The target is a zinc finger CHC2-type domain-containing protein from a marine sediment metagenome, and the sequence may be one domain of it: MLAMERSHEGRSTGASSAVYPPGEAPNGRGTERERQNMPGVDFSVLRREITMQQVLDLLDFQATSHSGDQLHGPCPVHGSTSAGSRVFSVNLSRGRYYCHKCESQGNQLELWSAVRDLPLYDAAVDLCGMLGREVPWIEQW
The binder is a 76-residue minibinder, and this starting sequence is the first baseline: RRFRFRRGRIMTPAEEREYERELRRLRRRLDRLHRRMERENDPAAKERLYDRHFEVMIDYWDILEDYEALRAEAAR

Backbone model:
Amino acid sequence: MLAMERSHEGRSTGASSAVYPPGEAPNGRGTERERQNMPGVDFSVLRREITMQQVLDLLDFQATSHSGDQLHGPCPVHGSTSAGSRVFSVNLSRGRYYCHKCESQGNQLELWSAVRDLPLYDAAVDLCGMLGREVPWIEQW
Amino acid sequence: RRFRFRRGRIMTPAEEREYERELRRLRRRLDRLHRRMERENDPAAKERLYDRHFEVMIDYWDILEDYEALRAEAAR
């Protein structure tokens, strides 16, 4: 199932010389080639508007403990086999996660990227689709 | 706070050294917390150490992100 959705990101390798959307969000070299230049994604909008809780809900994360604004539970990145595992930590207010076992870490977009094994750009687009929202494209100026 | 971008996004050598010093300080604190976690046998105390370690880890990664962004800009 997920393999087909991951295949969609491979299409971004098409070499189209037509328009150069504002692909500068991942840095001026983020899309490598002008032909394959995909429009930039405004990651700051996504980090602000998509919450860690939304991503955890999509992952069906089952916390084993809650202490202040931090959650613990089984790691969805490496796939903890024990439902009682506490090696995966999330700070909801800071939008950060860390696994004490596999050492994966990041914000909610990077969590989705790591779990789905997608590059960050493709993970952001995929996540928008899963949540039914528009991708915040960056226009060039 | 001393770790924010300056105008023009170019970090001075003194600012770079300050970032590096802070990252080393936080790394040492993380190592100490890790060793305490390994020695701790009480589950509740161990979980509190996990929380402290994670809070310091978040601070470390935030500072590291700023530092790496500034270094990448300077390399342009």

Zinc fingers of the CHC2 type are best known from bacterial DNA primases, where they help recognise DNA. Both the structures and the direction of every change in binding below come from computer prediction; no measurement has confirmed them.

Start with the site. On the target it is mostly strands and the loops between them, and three arginines stand out: R86, R94 and R96. Around them lie the aromatic Y97 and Y98, the polar Q70, H72, S89, N91 and Q105, the small greasy V90, and H100. The binder meets this surface with its second helix. Near the start of the contact, binder E47 forms a salt bridge with R86 and D51 hydrogen-bonds to Q70 and H72. In the middle, F54 is buried among seven target residues, with H53, M57 and I58 beside it. Further along, W61 covers R96 and Q105, while D62 and E65 offer negative charge to the arginines. For each design, try to guess the result from the mutation before reading on.

The first design carries E47Q. In the baseline, E47 hydrogen-bonds to the target's S65, lies against H72 and pairs with R86. Predicted affinity is about unchanged, so E47 stays in the baseline. Q47 only grazes H72 and R86, and binder D51 loses its hydrogen bond to Q70. Glutamine has no charge to offer R86, so the original salt bridge probably contributes little overall.

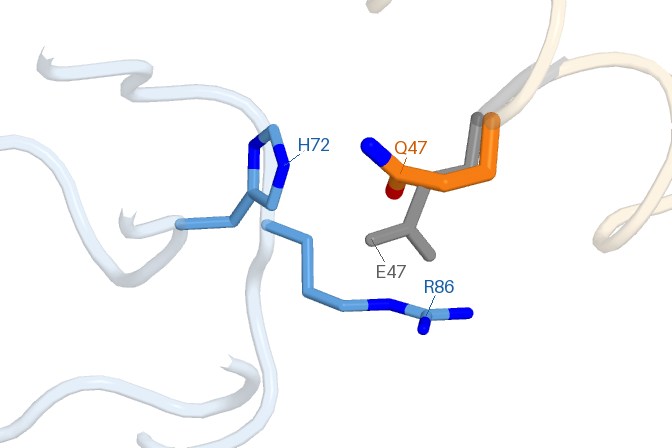
E47Q with the old binder laid onto the new pose, the old side chain gray, the new one orange, and the target's H72 and R86 blue. Only one of the repeated predictions is pictured each time, with dashes for its possible hydrogen bonds; the discussion ignores those that don't recur across predictions.

Next comes F54R. F54 sits at the centre of the interface, against the target's Q70, S89, V90, N91, R96, Y97 and Y98. This design ranks far worse, and the baseline keeps F54. The model finds no dependable placement for R54. A likely reason is charge: arginine puts a positive group where a greasy ring was, close to the target's own R96.

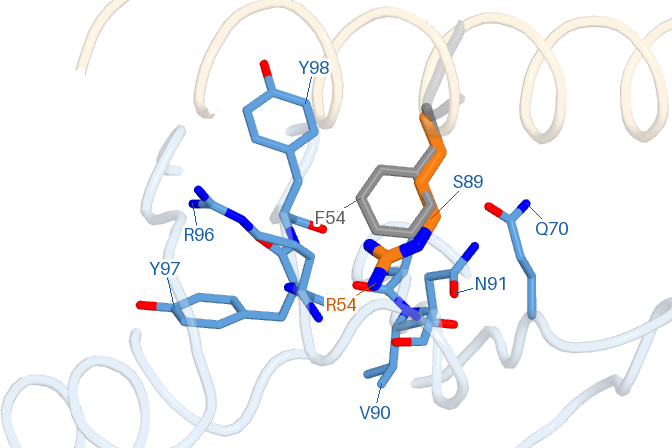
F54R laid onto the earlier design's pose, with the target's Q70, S89, V90, N91, R96, Y97 and Y98.

Return to position 47, this time with E47H. The old residue is the same glutamate, touching S65, H72 and R86. Here predicted affinity rises, and H47 enters the baseline. The histidine concentrates on R86, resting against it and hydrogen-bonding to it. The pose shifts, and two contacts go: D51 to Q70, and I58 to R96. The aromatic ring may give R86 a better surface than glutamate or glutamine does.

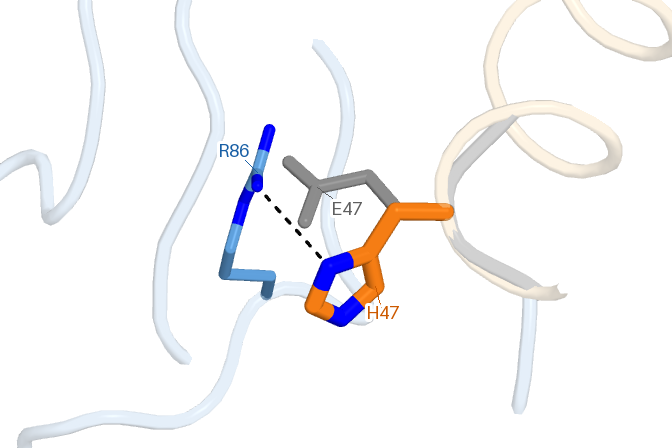
E47H with the old binder laid onto the new pose, beside the target's R86.

The next design moves to the first helix with H34G. H34 makes only a light touch on the target's E103. The design ranks worse, and H34 is retained. G34 has no lasting contact with the target, and the pose shifts. Glycine has no side chain to reach with, but losing so slight a touch is a thin explanation for the drop.

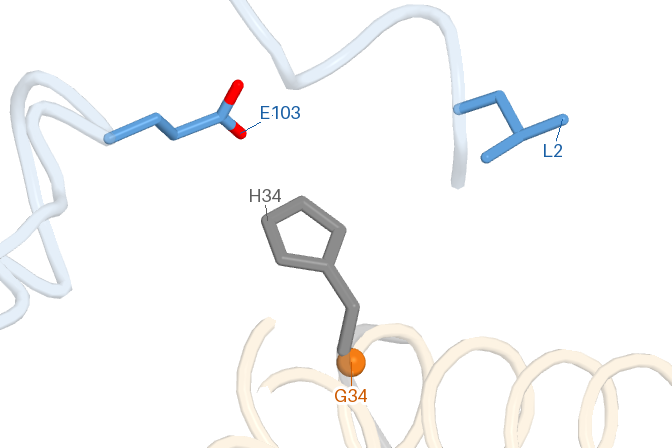
H34G, with the target's L2 and E103 drawn.

Now two mutations together: E38F + I58K. E38 has no lasting contact with the target, while I58 lies against N91 and R94. Predicted affinity falls a long way, and neither mutation is carried forward. The model cannot place F38 or K58 with confidence. Lysine would bring positive charge towards the target's R94, which is a plausible problem, but this design cannot separate the two changes.

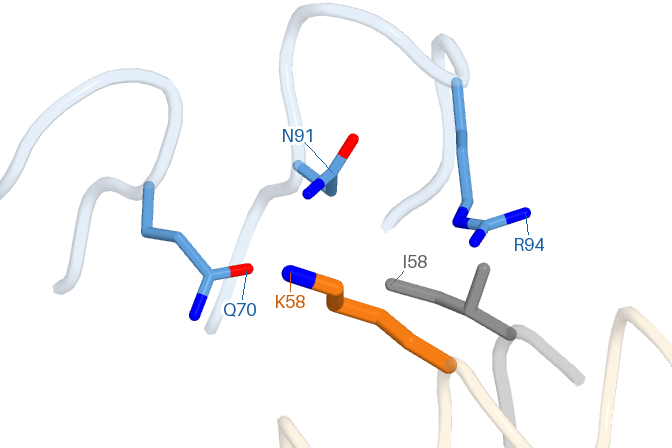
The I58K part of the double mutation, with the target's Q70, N91 and R94.

E68M changes a residue near the end of the second helix that makes no steady contact with the target. The ranking hardly moves, and the baseline keeps E68. M68 makes no steady contact either. Elsewhere, D51 gains a salt bridge with the target's R86 and E65 one with the target's R47, while H47 loses its hydrogen bond to R86 and H53 leaves H100. These gains and losses may roughly cancel.

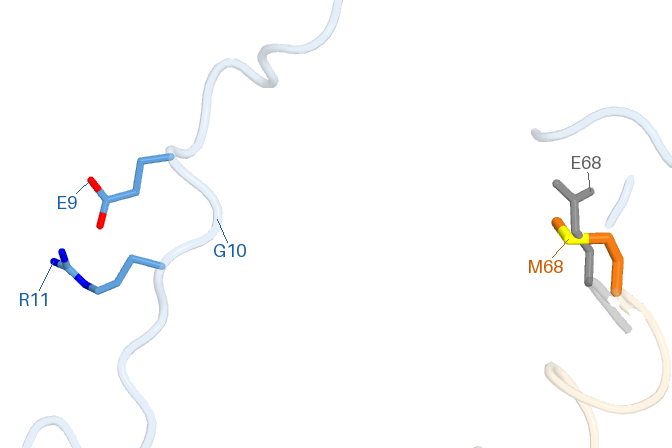
E68M, with the target's E9, G10 and R11.

The next design again pairs two mutations, W61M + E65D. W61 lies against the target's R96 and Q105 and hydrogen-bonds to Q105; E65 forms a salt bridge with R96. This one ranks better, and both mutations join the baseline. M61 covers R96, Q105 and G106, and its backbone hydrogen-bonds to R96. D65 keeps the salt bridge with R96. As the pose shifts, I58 regains R96, D59 pairs with R94 and D62 pairs with R96. More negative charge now meets the arginines, which probably helps, though the credit cannot be divided between the two mutations.

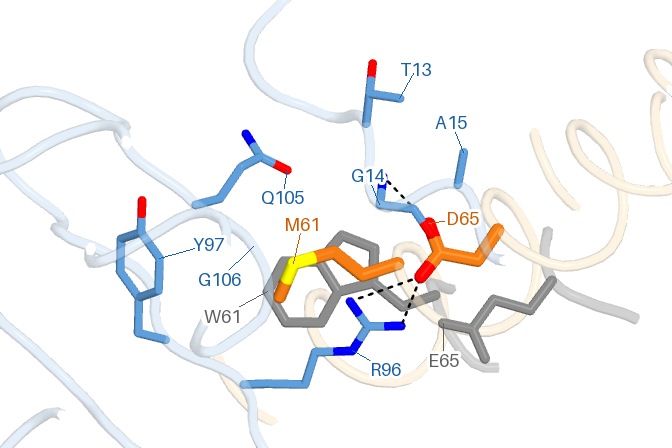
W61M + E65D, with the target's T13, G14, A15, R96, Y97, Q105 and G106.

A69Y places a large aromatic residue where a small alanine has no lasting target contact. Predicted affinity stays about level, and A69 remains. Y69 finds no steady partner on the target, even though the pose shifts. A side chain that doesn't reach the target has little to add, whatever its size.

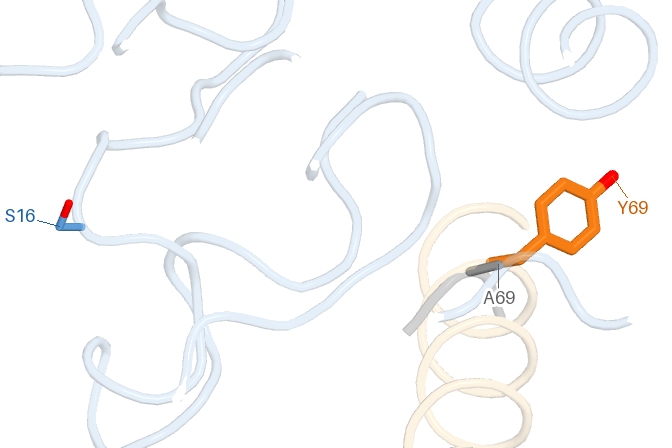
A69Y, with the target's S16.

The same alanine is then changed by A69H, again from a position without steady target contact. The result is another near tie, and the baseline does not change. H69 also stays out of lasting contact while the pose shifts. Swapping a greasy-edged ring for a more polar one makes no clear difference here.

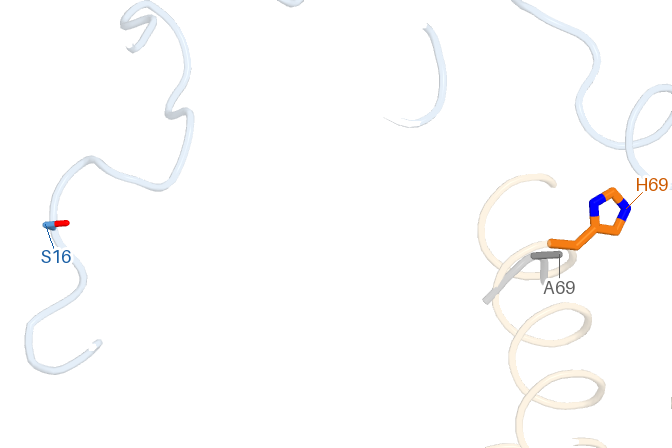
A69H, with the target's S16.

D65H tests one of the residues that arrived in the double mutation. D65 holds a salt bridge with the target's R96. This design ranks far worse, so D65 stays. H65 has no steady contact with the target. Binder M61 also loses its backbone hydrogen bond to R96 and its contact with G106. The simplest inference is that R96 wants a negative partner here, and histidine doesn't supply one.

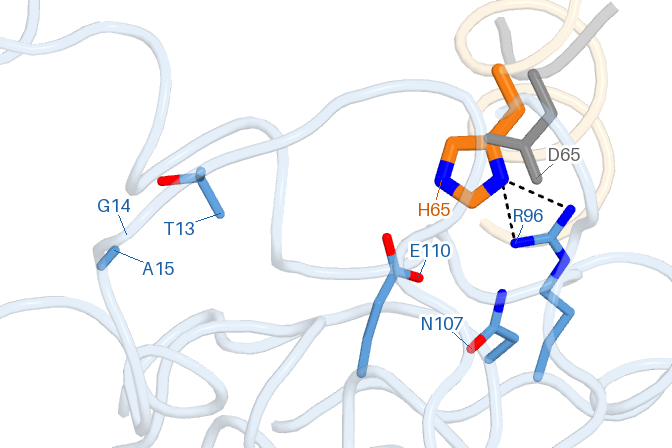
D65H, with the target's T13, G14, A15, R96, N107 and E110.

With I58W, a medium-sized greasy side chain becomes a very large one. I58 rests against the target's N91, R94 and R96. Predicted affinity drops sharply, and I58 is kept. W58 still covers R94 and R96 but not N91. Binder M37 gains H100, while F54 loses Q70 and M61 loses its backbone hydrogen bond to R96. Tryptophan is probably too bulky for this spot, disturbing its neighbours more than it helps.

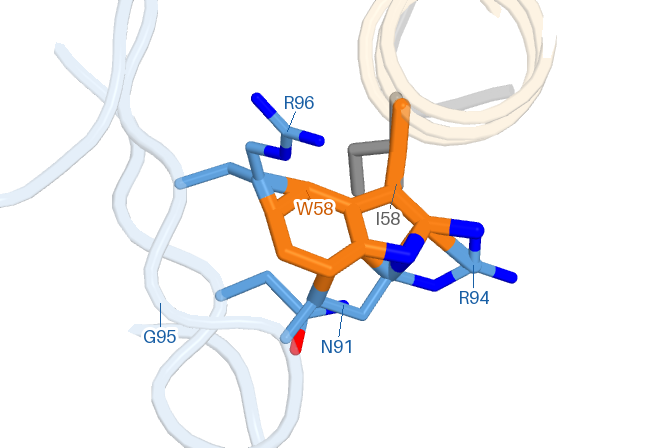
I58W, with the target's N91, R94, G95 and R96.

L64R replaces a greasy residue that makes no lasting contact with the target. The design ranks better, and R64 becomes part of the baseline. R64 hydrogen-bonds to the target's Q105, although it also sits near two positive target residues, R6 and R96. The new polar contact presumably outweighs that repulsion in the prediction.

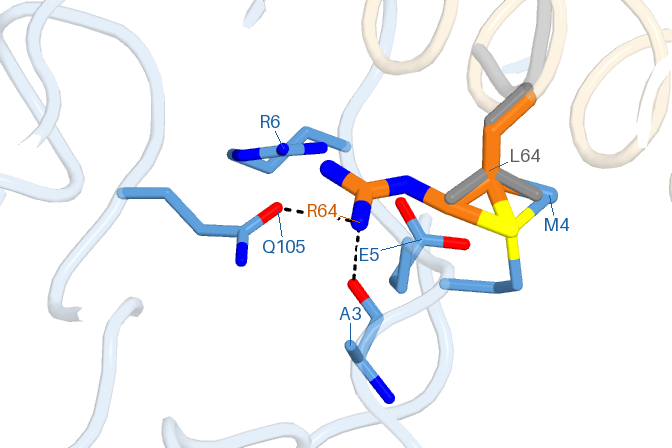
L64R with the old binder laid onto the new pose, beside the target's A3, M4, E5, R6 and Q105.

H34K goes back to the first helix, where H34 lightly touches the target's E103. Predicted affinity is much the same as before, and H34 stays. K34 does form a salt bridge with E103, as opposite charges would suggest. That new pairing brings no visible benefit, and the contacts don't show why.

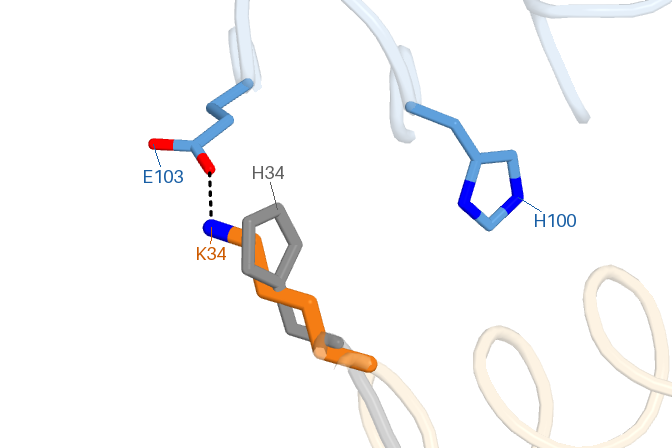
H34K, with the target's H100 and E103.

In Y50M, an aromatic residue gives way to a flexible greasy one. Y50 lies against the target's V87 and H100. Predicted affinity goes up, and M50 is carried forward. M50 keeps H100 but gives up V87, and the pose shifts. With fewer contacts listed than before, the contacts alone don't explain the gain.

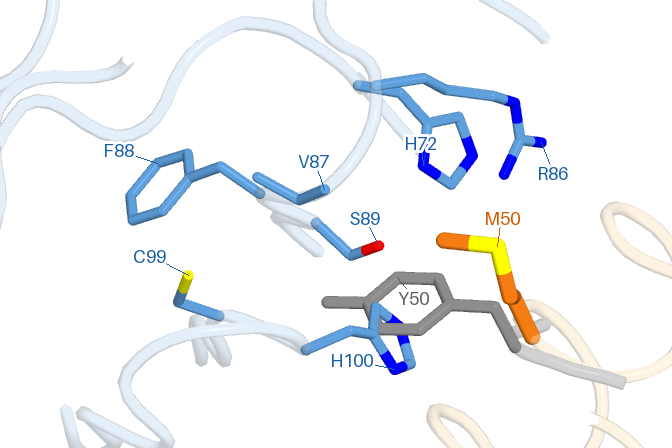
Y50M, with the target's H72, R86, V87, F88, S89, C99 and H100.

M61H revisits position 61. M61 covers the target's R96, Q105 and G106, and its backbone hydrogen-bonds to R96. The design ranks far worse, and M61 remains. H61 rests against R96 and hydrogen-bonds to Q105, but the backbone bond to R96 and the contact with G106 are gone. M57 gains Q105, R64 loses its hydrogen bond there, and D65 is no longer near the target's E110. The more polar ring seems a poor replacement for methionine's greasy chain.

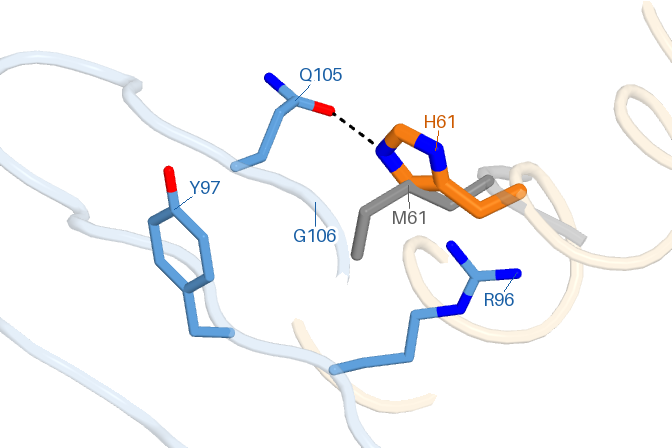
M61H, with the target's R96, Y97, Q105 and G106.

F54L returns to the centre of the site. F54 now lies against the target's Q70, S89, V90, N91, Y97 and Y98. Predicted affinity falls heavily, and F54 holds its place. L54 still meets Q70, S89, V90 and N91 but loses both tyrosines. Around it, M50 leaves H100 for H72 and R86, D51 trades its salt bridge with R86 for a hydrogen bond to S67, and M61 loses its backbone bond to R96. Leucine is greasy too, so the missing aromatic ring is the likely cost.

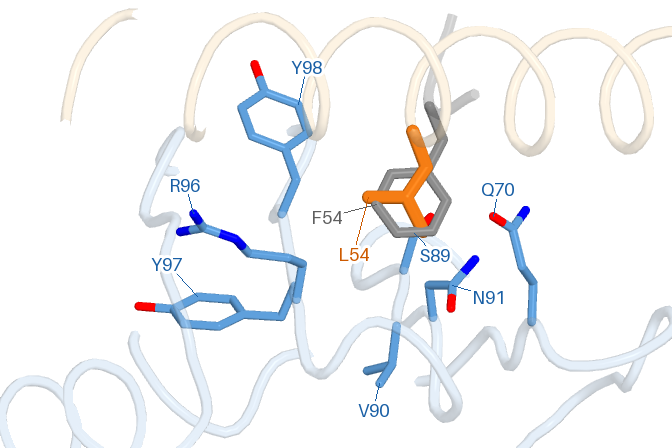
F54L, with the target's Q70, S89, V90, N91, R96, Y97 and Y98.

F54Y keeps a ring at that position and adds a hydroxyl group. The starting contacts are the same six target residues. This design ranks worse, though not by as much as the leucine or arginine versions, and the baseline again keeps F54. Y54 stays against S89, V90, N91, Y97 and Y98, loses Q70, and hydrogen-bonds to the backbone of N91 and R96. Those new bonds don't make up the difference, perhaps because the added polar group suits a largely buried position poorly.

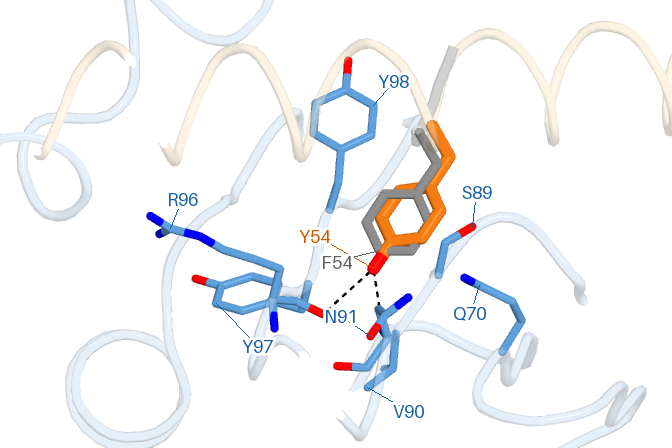
F54Y, with the target's Q70, S89, V90, N91, R96, Y97 and Y98.

R71K exchanges one positive residue for another near the end of the second helix, where R71 has no steady target contact. Predicted affinity barely changes, and R71 stays. K71 makes no lasting contact, and the pose shifts. With the charge preserved and no partner on the target, a near tie is unsurprising.

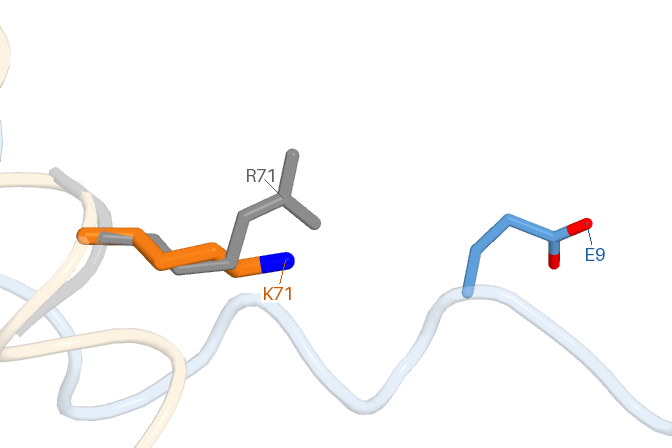
R71K, with the target's E9.

A75R puts a long positive side chain in place of a small one, close to the binder's end. A75 has no steady contact with the target. The two designs rank about equally, and A75 is retained. R75 doesn't settle against the target either, despite its reach and charge, so it probably has little to act on.

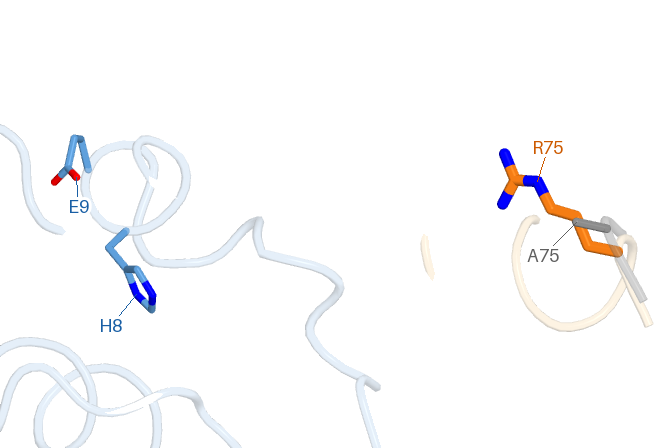
A75R, with the target's H8 and E9.

The baseline now stands as the best design of the series. It carries E47H, Y50M, W61M, L64R and E65D, and it ranks far better than the starting design, with an interface the model predicts confidently: RRFRFRRGRIMTPAEEREYERELRRLRRRLDRLHRRMERENDPAAKHRLMDRHFEVMIDYMDIRDDYEALRAEAAR

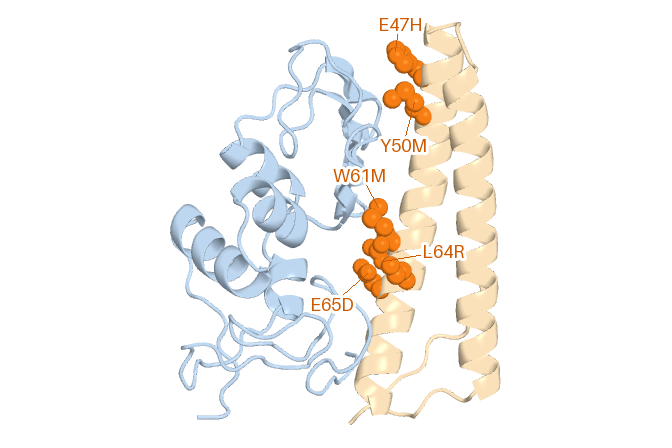
The whole final complex, with the target pale blue, the binder pale orange, and the side chains that differ from the start as orange spheres.

What does this target want from a binder? The predictions favor one helix that sets a greasy, aromatic centre among acidic residues. Position 54 is the clearest case: phenylalanine is preferred, tyrosine costs something, and leucine or arginine costs a great deal. Beside it, position 58 favors isoleucine, which meets N91, R94 and R96. Tryptophan there is predicted to be far worse, and lysine failed only in company with E38F, so its own share is unknown.

The target's arginines call for negative charge. In the final model D51 pairs with R86, D59 with R94, D62 with both R94 and R96, and D65 with R96. Only position 65 was tested directly among these: histidine there is strongly disfavored, while aspartate's edge over glutamate is unproven because E65D arrived with W61M. Position 47 is an exception to the charge rule, since histidine against R86 outranks glutamate, and glutamine merely equals glutamate.

Methionine is favored at position 61 over histidine, and probably over tryptophan, with the same doubt about the paired change. It is also favored at position 50 over tyrosine, for reasons the contacts leave open. Arginine at position 64 appears useful for reaching Q105. H53 and M57 complete the contact with Y98, but neither was varied.

What should a designer avoid? The predictions warn against positive charge or lost aromaticity at position 54, excess bulk at 58, and loss of the acid at 65. They also suggest leaving positions 68, 69, 71 and 75 alone, since changes there found no steady partner and moved the ranking little. At position 34, glycine is disfavored, and even a new salt bridge from lysine brings no predicted gain.